The target is the VapC45 PIN-like domain-containing protein from Geminocystaceae: MSKHHKFKHTYFIDRTLGKSVAKALQNLGVKVELHKNHFPSNSPDIEWLPIVSKKGWVVLTKDTNIGRNILEIKAMAYFKAKVFTLVSADLNNAKMIEIFEQTIEKIDNFATTNTAPFIAKIYKNSTIKLWKNHTKLNKNLKQK

The starting binder is a nanobody, numbered sequentially along its chain: EVQLVESGGGLVQAGGSLRLSCVASGIDIGSNMLAWYRQPPGNERDWVATIFEDATEYADSVKGRFTVSRDNAKNTLYLQMNSLEPEDTATYYCWDRINMIWGQGTLVTVSS

Folding the sequences together gives this model.
């Protein structure tokens, strides 16, 4: 792989993916930011998610419950978050690294071409499916 | 020009209750993402609770004891604190996440 692959986005790696995924993406020339370098380990999602979204960072996670908390969803909508969640539980680090290495170019293109906010799912066959688009997320903002 | 002003702090015995107020000016709290934080003496600020529209979330240490609410007509955020413990002793701040503005704080002291 070329070190000069021109990724357009900076990716925020949450605690669920860990630093081995971040290192693998950095080795591909991806700009990454780790949760632990910006926030205390006990920082709840509803407090860091607005911050990273305002910086324009794209979130990578494997939290299969992402989007279950209505306050979190409202924050994603208001701050126009771009979130990708790996939906395969019980993957070891080697498998997670492989999936992200195979998928990150698709992720970067998807994040460029899809209107924020959104939540998209990454599958272990390296496909991406939009789960909640901007219209679905924005409907959760009750005050118009 | 945006201001958040907390009040309602004071001395209370363990097991007691207290209600804090945060009055906002220059913003509409009904459309804002607001939080309560607290800073125990000699420590860093800790997150307590967040409210956005009708959705709320609480730190595990205060769930079931504290309730955040607001009165949009009075442009005021509230923190109802029940079953207070000495560990709840702190200066309490309200925080506007959208405008990134802190209030000045109000001291709560819980005696054993």
């Amino acid at each position: 792989m070329s070190k000069h692959h021109k990724f357009k986005h900076t990716y925020f790696i949450d605690r669920t993916l860990g630093k081995s995924v971040a290192k693998a993406l950095q080795n591909l020339g991806v700009k990454v930011e780790l949760h632990k370098n910006h926030f205390p380990s006990n920082s709840p999602d509803i407090e860091w998610l607005p911050i990273v979204s305002k910086k324009g960072w794209v979130v990578l996670t494997k939290d299969t419950n992402i989007g279950r908390n209505i306050l979190e969803i409202k924050a994603m909508a208001y701050f126009k978050a771009k979130v990708f969640t790996l939906v395969s539980a019980d993957l070891n680090n080697a498998k997670m690294i492989e999936i992200f290495e195979q998928t990150i170019e698709k992720i970067d293109n998807f994040a460029t071409t899809n209107t924020a906010p959104f939540i998209a799912k990454i599958y272990k066959n390296s496909t991406i499916k939009l789960w909640k688009n901007h219209t679905k997320l924005n409907k959760n903002l009750k005050q118009k | 020009e945006v201001q958040l002003v907390e009040s309602g702090g004071g001395l209370v015995q363990a097991g007691g209750s207290l209600r804090l107020s945060c009055v906002a000016s220059g913003i509409d709290i009904g459309s804002n993402m607001l939080a309560w934080y607290r800073q125990p003496p000699g420590n860093e600020r800790d997150w307590v609770a967040t409210i956005f529209e009708d959705a709320t979330e609480y730190a595990d240490s205060v769930k079931g004891r504290f309730t955040v609410s607001r009165d949009n007509a009075k442009n005021t955020l509230y923190l109802q604190m029940n079953s207070l413990e000495p560990e709840d002793t702190a200066t309490y701040y309200c925080w506007d996440r959208i405008n990134m503005i802190w209030g000045q704080g109000t001291l709560v002291t819980v005696s054993s």

All the structures and binding effects that follow are predicted by computation, and none has been measured.

How would replacing I with K at position 51, in CDR2, change the binder's engagement with the target? It is predicted to weaken engagement severely. The binder's I51 has no lasting contact with the target, yet with lysine there, no reliable complex emerges. This position usually faces a nanobody's core, so a buried charge may unsettle CDR2. The starting design remains the current lead.

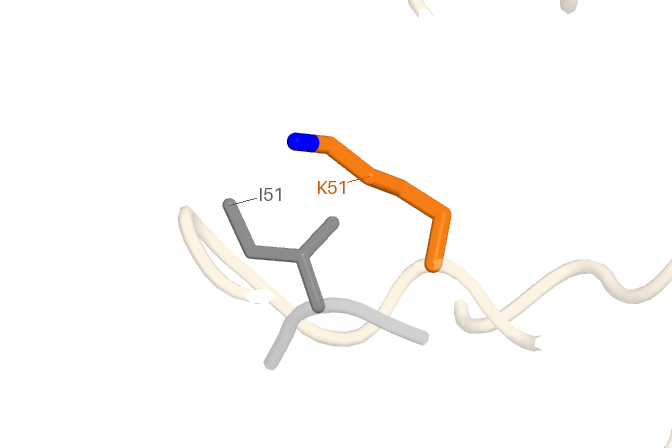
I to K at position 51, with no target residue near enough to draw; close-ups show the old side chain in gray, the new in orange and target residues in blue. Here and below, any dashes link polar atoms that lie close in one sampled model; the text follows the consensus of the predictions, so the two can differ.

True or false: does T to G at position 56, in CDR2, strengthen binding? False; predicted binding gets weaker. Both residues only graze the target's L71. Elsewhere a few contacts appear, but the binder's W47, T50 and F52 lose their hold on the target's I46, L71 and L141, respectively. Glycine's flexibility may loosen the loop, and the candidate is dropped.

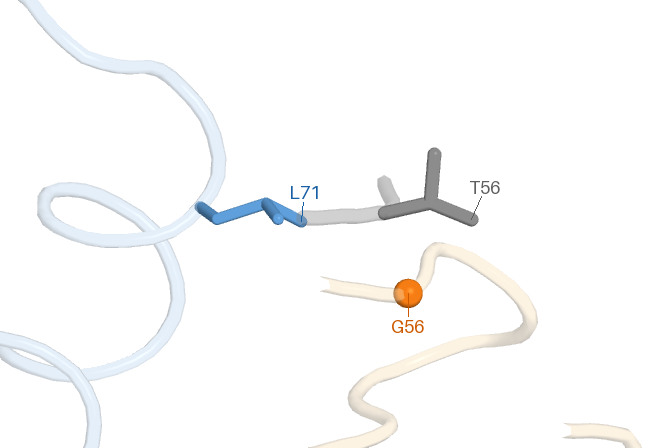
T to G at position 56, beside the target's L71.

Is E to K at position 53, in CDR2, harmful or helpful to the complex? Harmful, by prediction. The binder's glutamate lies against the target's K74, L141 and K142, forms a salt bridge with K74, and hydrogen-bonds to the backbone of K142 and Q143. Lysine keeps only a touch on K74, and the binder's neighboring D54 loses its salt bridge to the target's K142. A positive charge probably fits poorly among these lysines, and E53 stays.

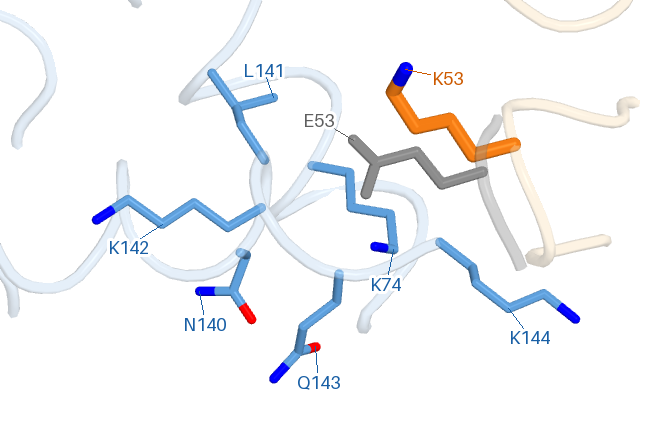
E to K at position 53, with the target's K74 and N140 through K144.

Does combining A to Q at position 35, in CDR1, with F to Y at position 52, in CDR2, sacrifice binding strength? Yes, a great deal of predicted strength is lost. In the current lead, A35 just brushes the target's E47, while F52 rests against the target's K74, Y78 and L141. The candidate cannot be placed with any certainty. Either the larger glutamine or the added hydroxyl could crowd the interface, but their effects cannot be separated, and neither is kept.

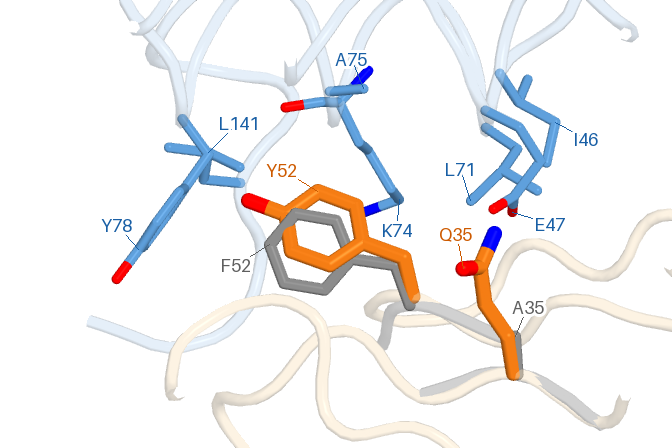
A to Q at position 35 and F to Y at position 52, laid onto the earlier pose, with the target's I46, E47, L71, K74, A75, Y78 and L141.

How would E to D at position 53 change engagement? It weakens the modelled engagement. Aspartate retains the salt bridge to the target's K74 and the hydrogen bond to the K142 backbone, but no longer reaches L141 or Q143. The binder's D54 again loses its salt bridge. With the charge preserved and the side chain one carbon shorter, the likely lesson is that reach matters too. Glutamate stays.

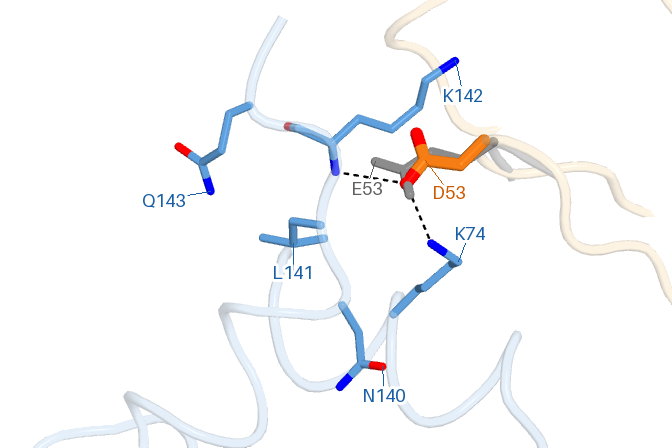
E to D at position 53, with the target's K74 and N140 through Q143.

True or false: does F to N at position 52, together with I to L at position 98 in CDR3, strengthen binding? False; binding is expected to weaken. Asparagine gives up the target's K74, Y78 and L141 for L71 alone, and the binder shifts its pose. Leucine keeps isoleucine's contact with the target's Y78 and adds F79. Losing a broad nonpolar ring is a plausible cause, although the pair cannot establish that. The current lead is unchanged.

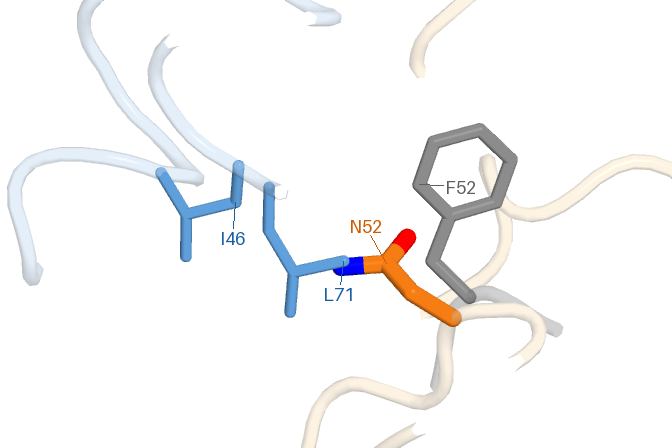
F to N at position 52, with the old binder laid onto the new pose, near the target's I46 and L71.

Is I to D at position 98 harmful or helpful? Neither; the prediction is roughly neutral. Like isoleucine, aspartate leans on the target's Y78, and it adds a hydrogen bond to that residue and another, through its own backbone, to the target's K54. Meanwhile, the binder's E53 sits less snugly against the target's K74. Position 98 appears to tolerate a polar side chain without profiting from it, so I98 remains.

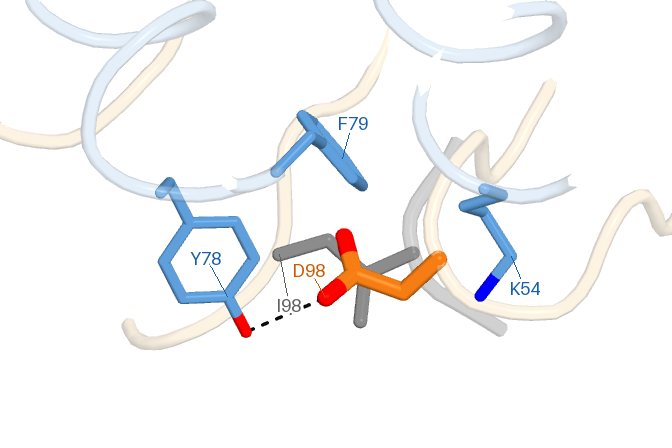
I to D at position 98, with the target's K54, Y78 and F79.

Does pairing S to Y at position 31, in CDR1, with I to Y at position 98 sacrifice binding strength? Yes, computed strength falls. The binder's Y31 trades a backbone hydrogen bond to the target's Q143 for contact with K144. Its Y98 leaves the target's Y78 for F79 and gains a backbone hydrogen bond to K54. Two bulky rings may displace more useful contacts than they create, but neither can be blamed individually. Both are discarded.

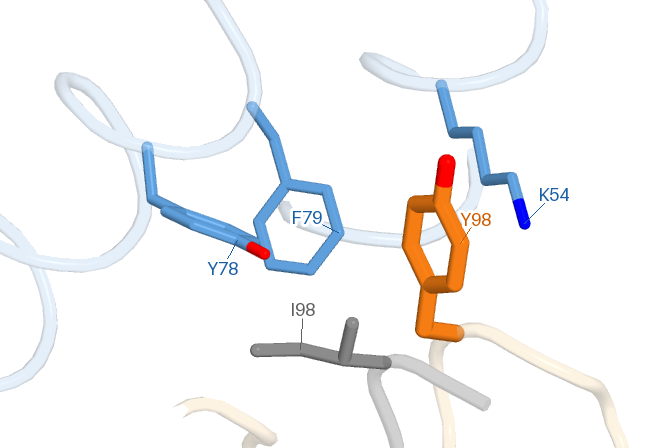
I to Y at position 98, with the target's K54, Y78 and F79.

How would E to Q at position 57, in CDR2, change engagement? It is predicted to strengthen engagement. The binder's glutamate hydrogen-bonds to the target's N69, whereas glutamine bonds to the target's E72. An amide of nearly the same size can donate a hydrogen bond to that acid, and it probably relieves repulsion between two negative charges as well. This candidate becomes the current lead.

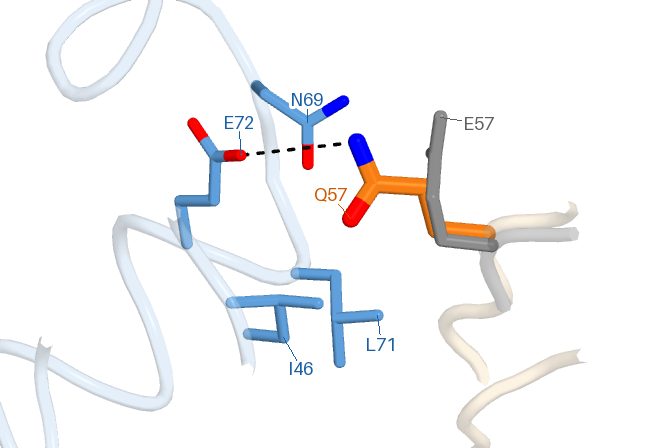
E to Q at position 57, with the target's I46, N69, L71 and E72.

True or false: does F to E at position 52 strengthen binding? False; modelled binding gets much weaker. Glutamate touches only the target's L71, abandoning K74, Y78 and L141, and the binder's M33 and W47 both come away from the target's I46. As a lone replacement, this suggests that the site needs nonpolar surface, despite the lysine nearby. F52 stays.

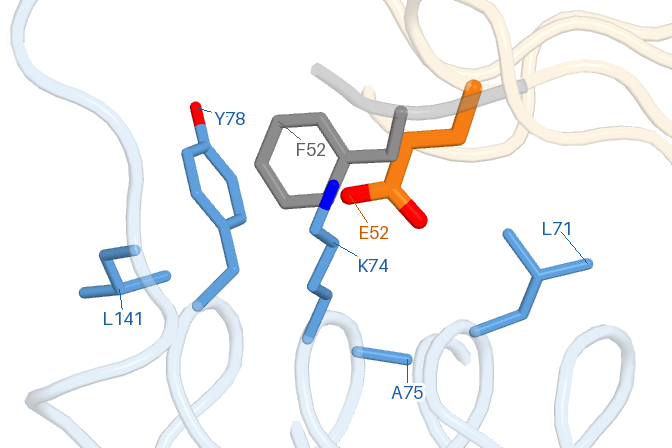
F to E at position 52, with the target's L71, K74, A75, Y78 and L141.

Is D to K at position 28, in CDR1, together with R to Y at position 97, in CDR3, harmful or helpful? Helpful, according to the prediction. The binder's D28 only skims the target's K144, and K28 finds no consistent partner. At position 97, tyrosine gives up arginine's salt bridge to the target's E47, still lies against E47 and P50, and hydrogen-bonds to the I46 backbone. The binder's F52 and M100 also pick up the target's A75 and K54, respectively. A ring may suit the proline's nonpolar surface, though the credit belongs to the pair. Both replacements join Q57 in the current lead.

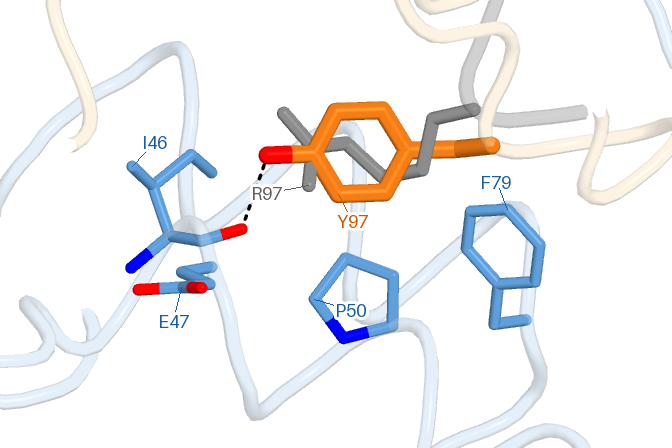
R to Y at position 97, with the target's I46, E47, P50 and F79.

Does F to M at position 52 sacrifice binding strength? No, predicted strength is essentially preserved. In the current lead, phenylalanine meets the target's L71, K74, A75, Y78 and L141. Methionine holds just K74 and Y78, and the binder's D54 loses a salt bridge it now makes with K74. A flexible nonpolar chain seems to cover the essential part of this site, but with no gain, F52 is retained.

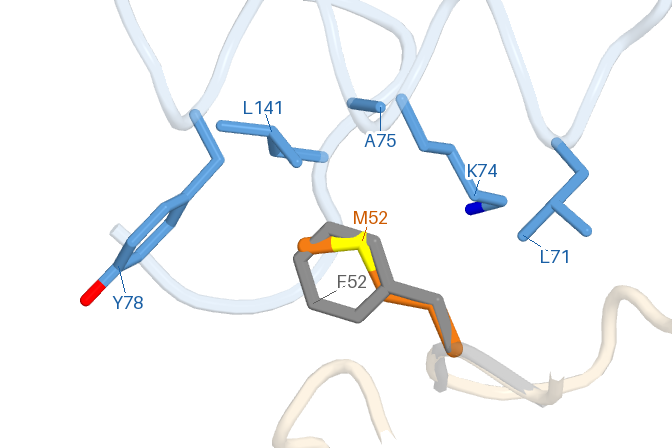
F to M at position 52, with the target's L71, K74, A75, Y78 and L141.

How would F to D at position 52 change engagement? It sharply weakens the computed engagement. Aspartate touches the target's L71 and forms a salt bridge with K74, but leaves A75, Y78 and L141. The binder's M33 also loses the target's I46, P50 and F79. One ion pair apparently cannot repay so much lost nonpolar contact, and the current lead stands.

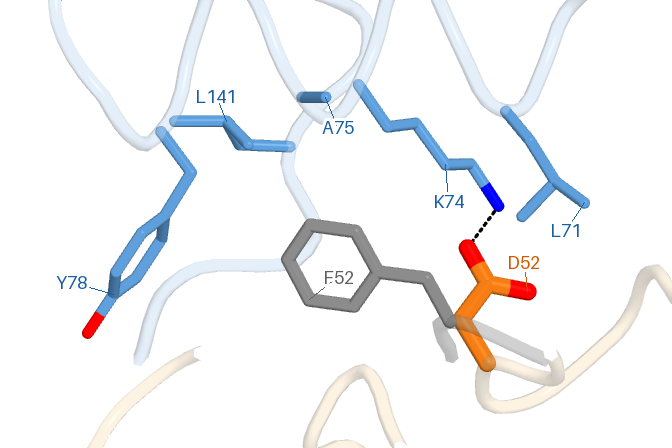
F to D at position 52, with the target's L71, K74, A75, Y78 and L141.

True or false: does N to L at position 32, in CDR1, strengthen binding? True, predicted binding improves. Asparagine makes only glancing contact with the target's Q143, and leucine has no persistent partner at all. Elsewhere, the binder's Y97 gains the target's F79 while F52 loses A75. These contacts do not explain the improvement, which might come from the way CDR1 settles. L32 is carried into the current lead.

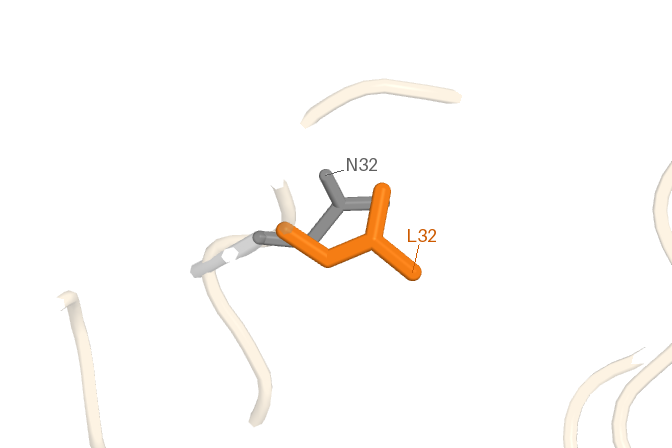
N to L at position 32, with no target residue near enough to draw.

Is E to H at position 53 harmful or helpful? Harmful, as modelled. Histidine hydrogen-bonds to the target's K74 and touches L141 and Q143, but lacks glutamate's salt bridge and its bonds to the K142 and Q143 backbone. The binder's D54 loses its own bridge to K74. Together with the lysine and aspartate results, this points to a need for both negative charge and length, so E53 stays.

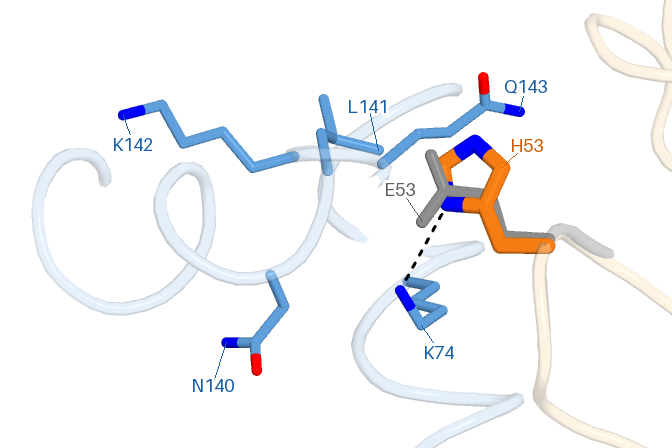
E to H at position 53, with the target's K74 and N140 through Q143.

Does combining M to L at position 33, in CDR1, with F to W at position 52 sacrifice binding strength? Yes, the predicted loss is large. Leucine keeps methionine's contacts with the target's P50 and F79 but misses I46 and A75. Tryptophan keeps the target's K74, Y78 and L141 and adds A75, yet the binder's E53 loses L141 and its bonds to the target's backbone. The larger ring may push its neighbor aside, or the branched leucine may fit poorly. Neither is adopted.

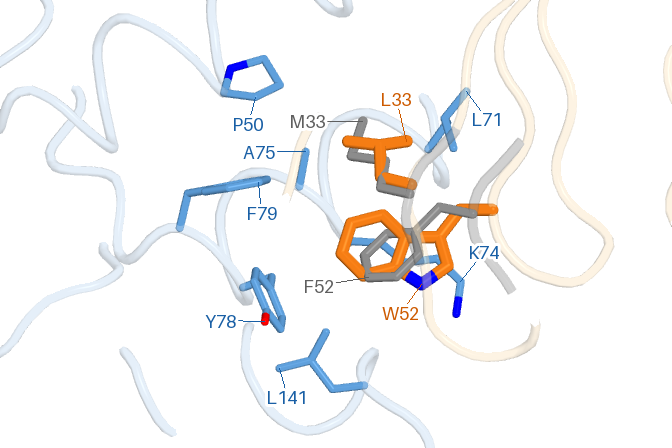
M to L at position 33 and F to W at position 52, with the target's P50, L71, K74, A75, Y78, F79 and L141.

The best design overall carries K28, L32, Q57 and Y97, and is predicted to bind far better than the start, with a confidently modelled interface: EVQLVESGGGLVQAGGSLRLSCVASGIKIGSLMLAWYRQPPGNERDWVATIFEDATQYADSVKGRFTVSRDNAKNTLYLQMNSLEPEDTATYYCWDYINMIWGQGTLVTVSS

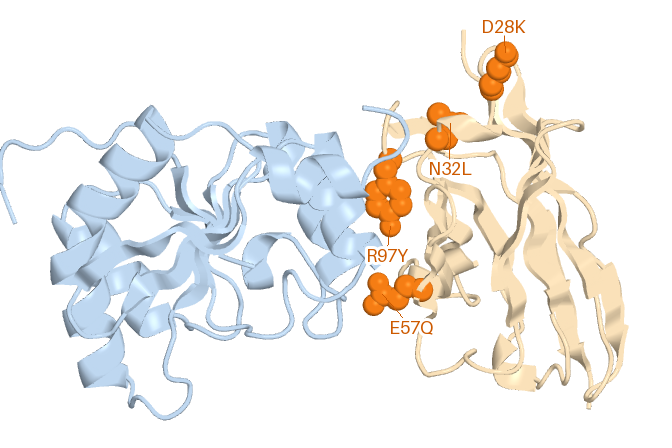
The whole final complex, with the target pale blue, the binder pale orange and the side chains that differ from the start as orange spheres.

What, then, does this target want from a binder? The predictions favor nonpolar coverage of its helical face. The binder's M33 spans the target's I46, P50, A75 and F79, supported by W47 and T50 against I46, while the binder's Y37 hydrogen-bonds to the target's E47. Binder position 52 needs a medium-sized nonpolar side chain, phenylalanine or methionine, against the target's K74 and Y78. Position 53 favors glutamate, which can reach both the target's K74 and the backbone of K142 and Q143, with the binder's D54 supplying a second salt bridge.

At binder position 57, neutral glutamine is preferred to glutamate, although in the final model it rests against the target's I46 and the bond to E72 is absent. The binder's Y97, lying over the target's P50 and F79, is favored in company with K28, and L32 helps without a direct contact. Position 98 accepts isoleucine or aspartate beside the target's Y78.

The predictions argue against lysine at binder position 51, glycine at 56, acids at 52, and shortening or removing the acid at 53. Asparagine or larger rings at 52, and tyrosines at 31 and 98, deserve caution, though each appears only in a paired replacement.